Student: The target is a bacterial SDR family oxidoreductase, with this sequence: MWPESNIRVNSICPGYIYTSAFVNSCNDLGLDEEKENARASAMHLLGRQGRPEEVAAAVAFLASDESSFMTGSDLVVDGGYLAR

The starting antibody Fv, numbered sequentially along each chain, is: VH: EVQLQQSGPELVQPGASVKISCKTSGYTSPYLVIHWVKQSHGKSLEWIGGIRIEDSYTSYKQSFKDKATLTVDKSSSTAYMELNSLTSEDSAVYYCATNSLKYWGQGTLVTVSA VL: DILLTQSPAILSVSPGERVSFSCRASQSVSNKLHWFQQRINGSPRLLIEYASTLASGIPSRFSGSGSGTDFTLTINSVESEDIADYYCQQSKQLPKTFGSGTKLEIK

Structure prediction before any mutation:
Amino acid sequence: MWPESNIRVNSICPGYIYTSAFVNSCNDLGLDEEKENARASAMHLLGRQGRPEEVAAAVAFLASDESSFMTGSDLVVDGGYLAR
Amino acid sequence: EVQLQQSGPELVQPGASVKISCKTSGYTSPYLVIHWVKQSHGKSLEWIGGIRIEDSYTSYKQSFKDKATLTVDKSSSTAYMELNSLTSEDSAVYYCATNSLKYWGQGTLVTVSA
Amino acid sequence: DILLTQSPAILSVSPGERVSFSCRASQSVSNKLHWFQQRINGSPRLLIEYASTLASGIPSRFSGSGSGTDFTLTINSVESEDIADYYCQQSKQLPKTFGSGTKLEIK
């Protein structure tokens, strides 16, 4: 542990993530969750929405010393959404 | 923190239209839905419909399909409701609210007078 | 449409008393029943979601119970700031519907 480490600041750019917010939005609009998941999934090269733990893993990496040379960057965790 | 700021009160004549705005801030999900709710004087709350900001997908209560039109401006995160062919029955406070009616705007008073 | 019937229309209690609000649905809404507070000239405020889950920032004196068709909101020790109208709302199916409300008065 380095007692005088500088603060690092990075961003995560997730794609669509299968969350309670997704489920609630389907309920709010009377949408079929399976059909909506298929629509959102098709927007990603990996053919699915991400999972919360997949984004959490990226957050943990950025918070750890394993990313000590990263600051001011955007870590894209989007299943290929932006590459389409 | 999520905030909803609605446009100010409207005094309009019967037969006119009015367009109410609801600007959102502090919410950054593609799953944001803005709901609209009517409250007539001394009456309960009535759901009008909802719209998803990301793609403008809209759901309406059947009784409001010919009365209300919901739209969004995605770039400003602002939802709109237009009420047409106004009558005294449309005089009410109109609220916008987020997903699951969790956060509410301050309300917009619409008064339709002869 | 799912009808929500709230009773009584008015509750009048003294500060510190326990009070319960009733909401009955015309068909099962499972746990998709929510409670809102609306103070005079205020916007509705979410108190309880999914029958029993306390919303963020809501005092612990509020609680909810029930499932299916019969639901209860309880304030275990009423305070003067609790003067308001209380509404139940279901999200089981569209259109979303609200009860007619119960007015809480404090003596």

Tutor: All structures and binding changes here come from computer predictions, with nothing measured in a lab.

Student: What happens with heavy Y31R + heavy G50R?

Tutor: Predicted affinity is far lower, and the variant has no reliable binding pose. In the starting design, heavy Tyr31 in CDR-H1 rests against target Tyr16, Ala21 and Phe22 and hydrogen-bonds to Gln49, while heavy Gly50 in CDR-H2 grazes target Leu29. Both edits put a long, charged side chain beside hydrophobic surface, so either could be responsible.

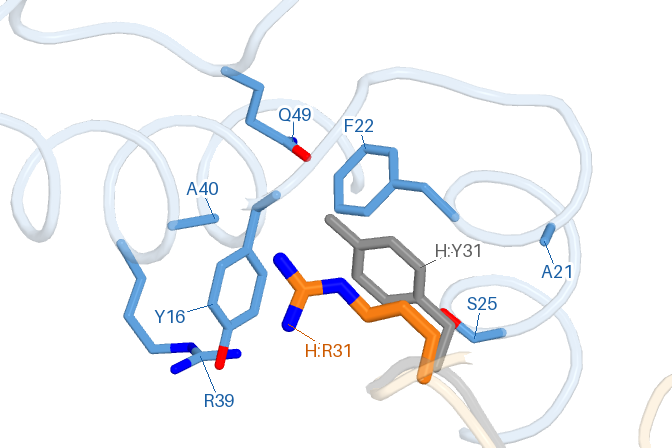
Heavy Y31R is laid onto the earlier pose near target Tyr16, Ala21, Phe22 and Gln49, with the old side chain gray, the new one orange and target residues blue. Only one of the repeated predictions is pictured each time, with dashes for its possible hydrogen bonds; only those that persist from model to model count as bonds in the text.

Student: And heavy H35N?

Tutor: The modelled interaction gets stronger, making this the best design so far. Heavy His35 both presses against and hydrogen-bonds to Asp28, on a target helix. Asn35 keeps the bond without the packing, and heavy Asn99 gains a hydrogen bond to the backbone of target Ala21. The smaller side chain may let the helix settle more comfortably.

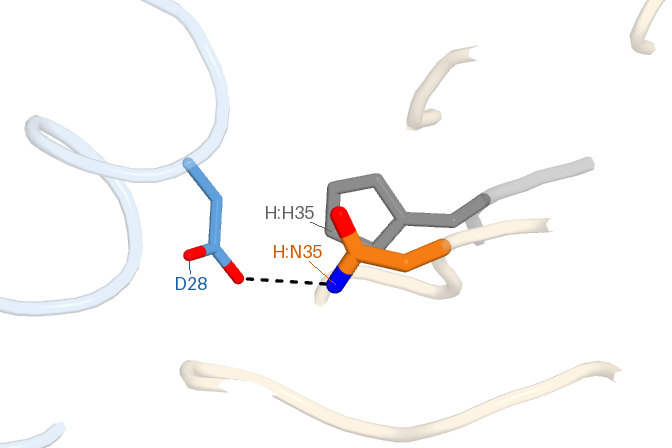
Heavy H35N is shown beside target Asp28.

Student: What does heavy G50E do on top of that?

Tutor: It ranks far lower, with no dependable pose, so Gly50 stays. This time the edit stands alone. Glutamate probably lacks room beside target Leu29, and its charge may also repel target Asp28.

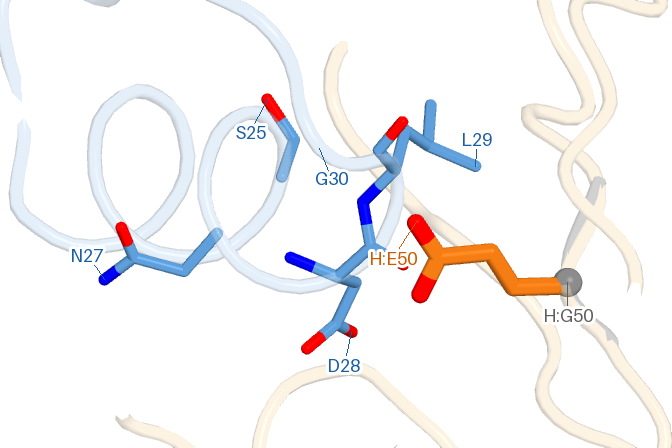
Heavy G50E is laid onto the earlier pose near target Asp28 and Leu29.

Student: How about heavy P30V?

Tutor: Predicted affinity is essentially unchanged, and Pro30 stays. In CDR-H1, proline and valine both lie against Tyr16 in a target loop. One small nonpolar side chain seems to serve as well as the other.

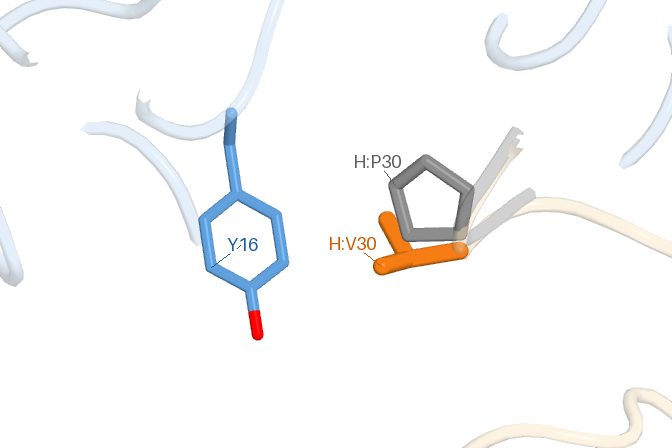
Heavy P30V is shown against target Tyr16.

Student: What comes of heavy Y31W?

Tutor: Predicted affinity is higher, and Trp31 joins Asn35 in the best design so far. Tryptophan keeps tyrosine's contacts with target Tyr16, Ala21 and Phe22 and the hydrogen bond to Gln49. It also lies against Ala40 and Gln49 and hydrogen-bonds to the Ile17 backbone. The broader ring, with its NH donor, appears to suit a hydrophobic pocket that has polar edges.

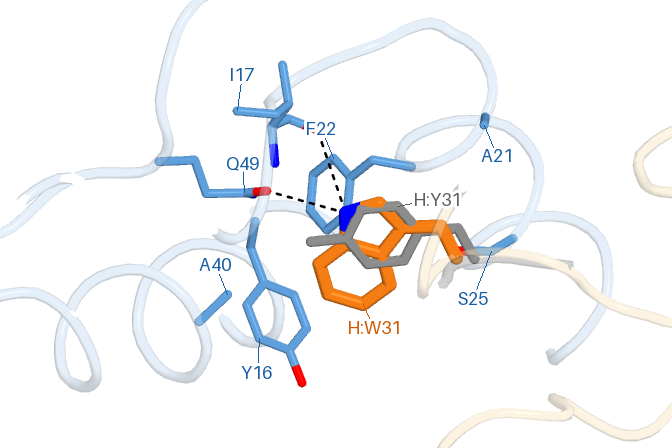
Heavy Y31W is shown among target Tyr16, Ile17, Ala21, Phe22, Ala40 and Gln49.

Student: What about heavy S59I + light K96Q?

Tutor: The variant ranks about level, so neither edit is kept. Heavy Ile59 in CDR-H2 touches target Leu29, as serine does. In CDR-L3, Gln96 gives up lysine's salt bridge to target Asp28, and light Leu94 loses contact with Asp28 and Leu29. Light Lys32 gains a hydrogen bond to target Asn27. Either the salt bridge matters little or the changes offset each other.

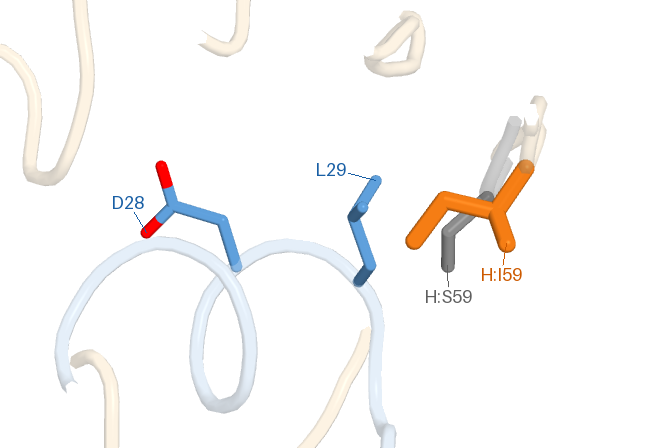
Heavy S59I is shown near target Asp28 and Leu29.

Student: And heavy S100T, in CDR-H3?

Tutor: The modelled interaction gets weaker, so Ser100 remains. Serine sits against target Asn24 and hydrogen-bonds to it, while its backbone bonds to Asp28. Threonine keeps the packing and the backbone bond but loses the bond to Asn24. Light Ser91 also loses its backbone hydrogen bond to target Asn27. The added methyl branch may nudge the helix out of position.

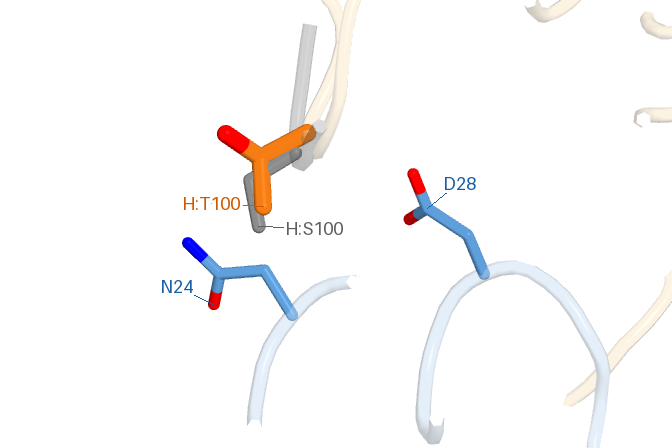
Heavy S100T is shown with target Asn24 and Asp28.

Student: How does heavy N35F + light L94F fare?

Tutor: Predicted affinity is far lower, and both edits are dropped. Heavy Phe35 touches target Asp28 but cannot hydrogen-bond to it as asparagine does. Light Phe94 contacts target Leu29 and Gly30, where leucine covers Asp28 and Leu29. Heavy Trp31 loses Gln49, and heavy Asn99 loses its bond to Ala21, despite new polar contacts from CDR-H2. The rings may crowd the helix end, though I cannot separate their effects.

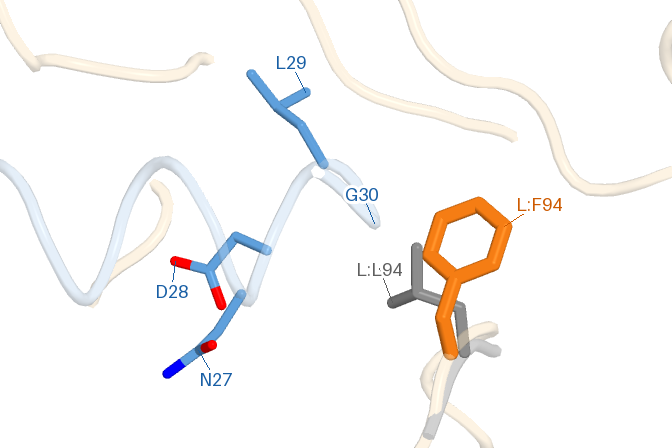
Light L94F is shown near target Asp28, Leu29 and Gly30.

Student: What happens with heavy W31V?

Tutor: It ranks lower, leaving Trp31 in place. Valine still touches target Tyr16, Ala21 and Phe22, but it misses Ala40 and cannot hydrogen-bond to Ile17 or Gln49. A new bond from heavy Glu54 to target Tyr81 does not make up for that. This pocket seems to reward size and hydrogen bonding as well as hydrophobicity.

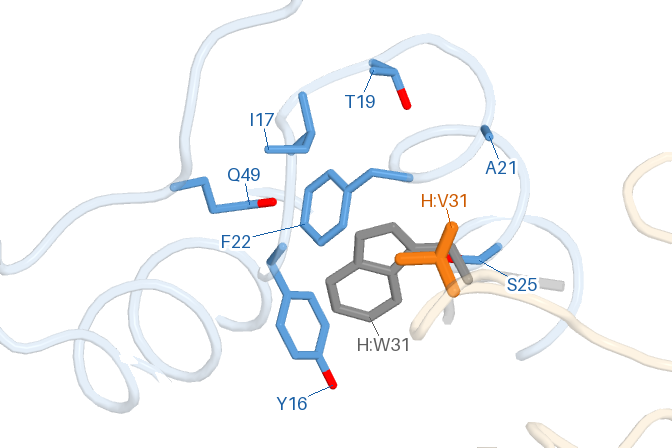
Heavy W31V is shown among target Tyr16, Ile17, Ala21, Phe22 and Gln49.

Student: And heavy Y57R, in CDR-H2?

Tutor: The modelled interaction holds about steady, and Tyr57 is retained. Arginine's long chain covers target Leu29 and Leu31, as the tyrosine ring does, and its tip adds a salt bridge to Glu36. That bridge may gain little because water competes for the charges, or because heavy Arg52 already pairs with Glu36.

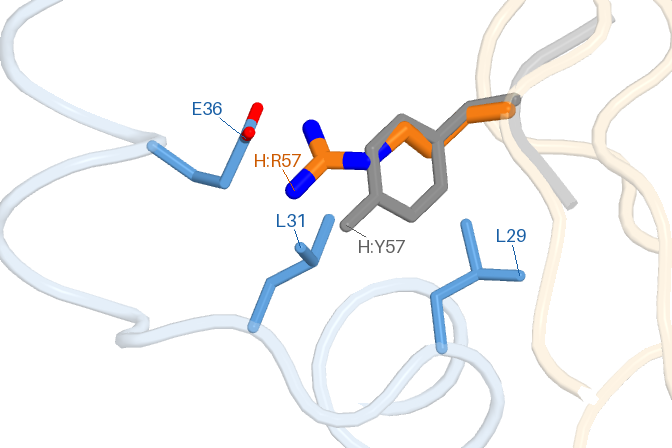
Heavy Y57R is shown with target Leu29, Leu31 and Glu36.

Student: What does heavy S59R do?

Tutor: Predicted affinity hardly moves, so Ser59 stays. Arginine preserves the contact with target Leu29 and adds a hydrogen bond to its backbone. The cost of holding a flexible side chain still may cancel that gain. The position looks tolerant of quite different residues.

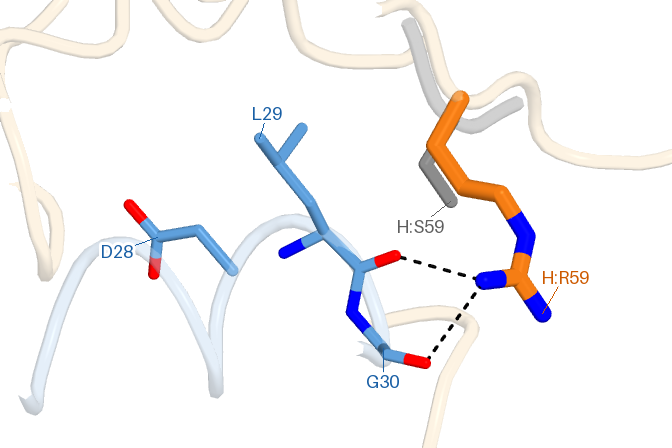
Heavy S59R is shown near target Asp28, Leu29 and Gly30.

Student: How about heavy P30F + light Y50H?

Tutor: This variant ranks higher, and both edits enter the best design so far. Proline touches only target Tyr16, whereas heavy Phe30 also reaches Gly15 and Tyr81. In CDR-L2, light His50 loses tyrosine's hydrogen bond to target Asn24 and makes no lasting contact. Heavy Trp31 now meets target Ser25, and heavy Asp55 forms a salt bridge with Arg39. Wider aromatic packing is a plausible reason for the gain, but neither edit is tested alone.

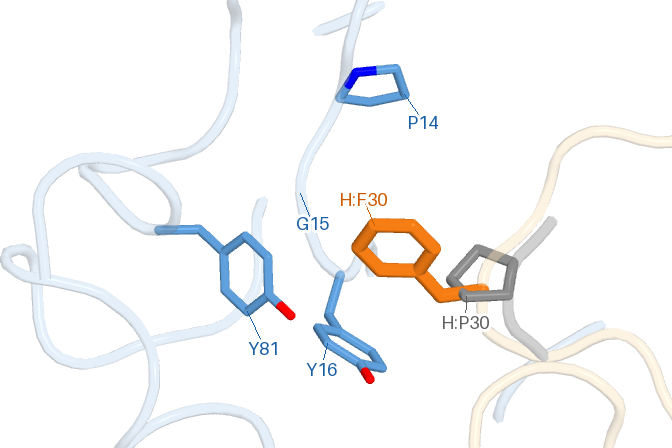
Heavy P30F is shown with target Gly15, Tyr16 and Tyr81.

Student: What comes of heavy S100N?

Tutor: The ranking is much the same, and Ser100 is kept. Like threonine, asparagine loses the hydrogen bond to target Asn24 while keeping the packing there and the backbone bond to Asp28. That lost bond alone is therefore unlikely to explain threonine's result. Branching close to the backbone is the likelier problem.

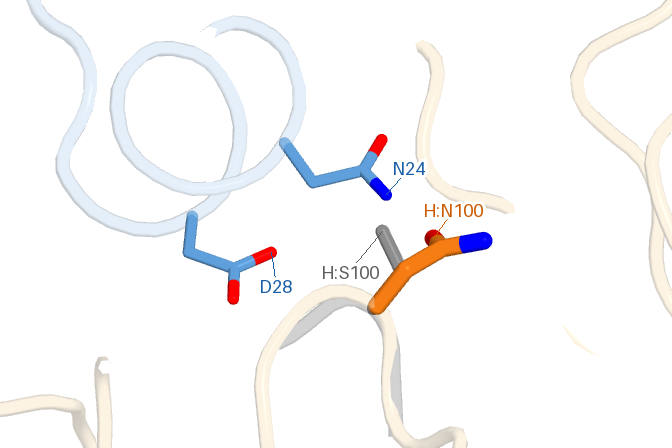
Heavy S100N is shown beside target Asn24 and Asp28.

Student: And heavy F30Y?

Tutor: There is no real change in predicted affinity, so Phe30 remains. Tyrosine still lies on target Gly15 and Tyr16, but it loses Tyr81 and its hydroxyl finds no partner on the target. This suggests that the Tyr81 contact is dispensable.

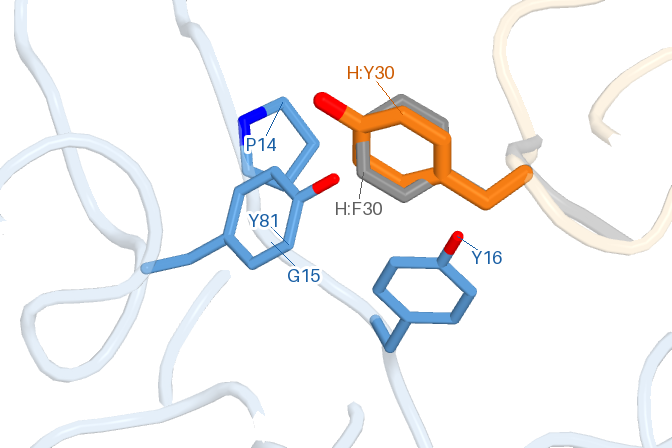
Heavy F30Y is shown near target Gly15, Tyr16 and Tyr81.

Student: What about heavy S29L + heavy Y57D?

Tutor: The modelled interaction gets weaker, and neither edit is adopted. Heavy Ser29 in CDR-H1 only brushes target Ala21, and leucine there makes no stable contact. Heavy Asp57 keeps target Leu29 but loses Leu31 and brings a negative charge near Glu36. Heavy Phe30 and Trp31 also slip off target Tyr81 and Ser25, respectively. Short reach and repulsion at position 57 would fit arginine being tolerated there, but the other edit may contribute.

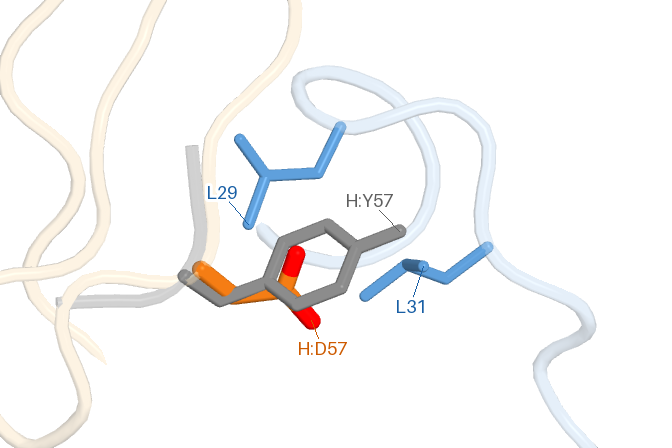
Heavy Y57D is shown with target Leu29 and Leu31.

Student: How does heavy G50D + heavy D55E turn out?

Tutor: Predicted affinity is far lower, with no trustworthy pose, so both are discarded. In the best design so far, heavy Asp55 in CDR-H2 pairs with target Arg39, and glutamate would preserve that charge. Suspicion falls more on Asp50 beside target Leu29, since every variant replacing this glycine loses its pose. Still, D55E is not tested separately.

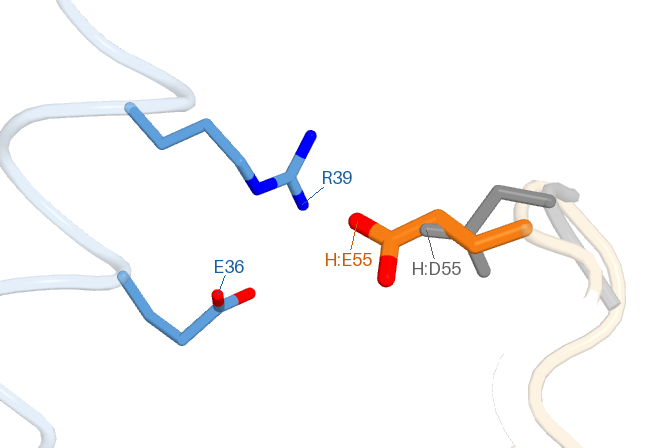
Heavy D55E is laid onto the earlier pose near target Glu36 and Arg39.

Student: And heavy Y27W + heavy R52S?

Tutor: It ranks lower, and the best design so far stands. In CDR-H1, Trp27 makes fuller contact with target Ala21 than tyrosine does. In CDR-H2, Ser52 gives up arginine's salt bridge to target Glu36 and most of its contact with Leu29, though it removes a like charge near Arg39. Heavy Glu54 gains a hydrogen bond to target Tyr16, while heavy Phe30 and Trp31 again lose Tyr81 and Ser25. Losing arginine is a likely cause, but the pairing leaves that uncertain.

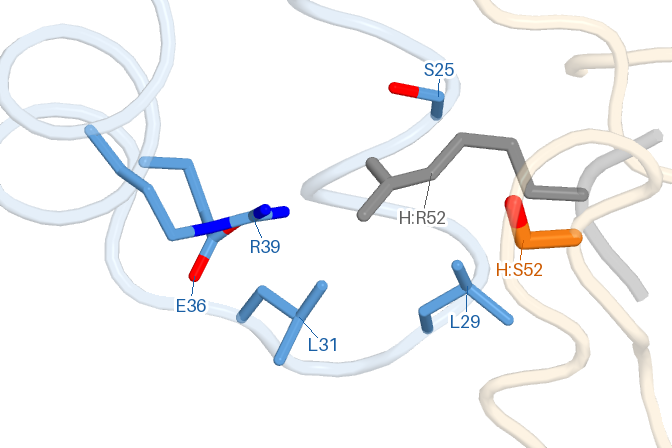
Heavy R52S is shown near target Leu29, Glu36 and Arg39.

Student: Which design is best overall?

Tutor: The one carrying heavy P30F + heavy Y31W + heavy H35N + light Y50H. Its predicted affinity is far higher than the starting design's, and its interface is modelled with confidence. Its sequence is: VH: EVQLQQSGPELVQPGASVKISCKTSGYTSFWLVINWVKQSHGKSLEWIGGIRIEDSYTSYKQSFKDKATLTVDKSSSTAYMELNSLTSEDSAVYYCATNSLKYWGQGTLVTVSA VL: DILLTQSPAILSVSPGERVSFSCRASQSVSNKLHWFQQRINGSPRLLIEHASTLASGIPSRFSGSGSGTDFTLTINSVESEDIADYYCQQSKQLPKTFGSGTKLEIK

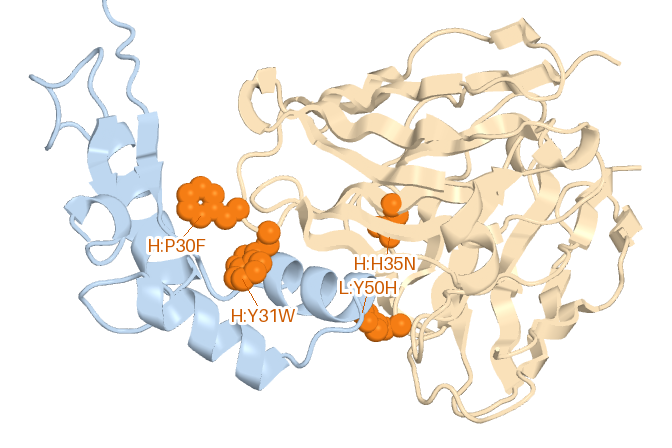
The whole final complex is shown with the target pale blue, the binder pale orange and side chains that differ from the start as orange spheres.

Student: So what does this target want from a binder?

Tutor: The predictions favor a large aromatic with a hydrogen-bond donor at heavy 31. Tryptophan fills the pocket of target Tyr16, Ala21, Phe22 and Ala40 and bonds to Ile17 and Gln49. Next door, phenylalanine or tyrosine at heavy 30 covers target Gly15 and Tyr16, though its own benefit is less certain.

Around target Asp28, they favor a compact polar partner, heavy Asn35, supported by the backbone of heavy Ser100, with light Leu94 and Lys96 alongside. Target Leu29 and Leu31 suit a long or aromatic side chain at heavy 57. Heavy Arg52 and Asp55 match the charges of target Glu36 and Arg39, while heavy 59 is permissive.

Above all, the predictions favor keeping glycine at heavy 50, where every charged replacement ranks far lower. They also argue against valine at heavy 31 and threonine at heavy 100. Evidence from paired edits warns against phenylalanines at heavy 35 and light 94 together, an acid at heavy 57 and shortening heavy Arg52. An extra salt bridge or hydrogen bond does not by itself ensure higher predicted affinity.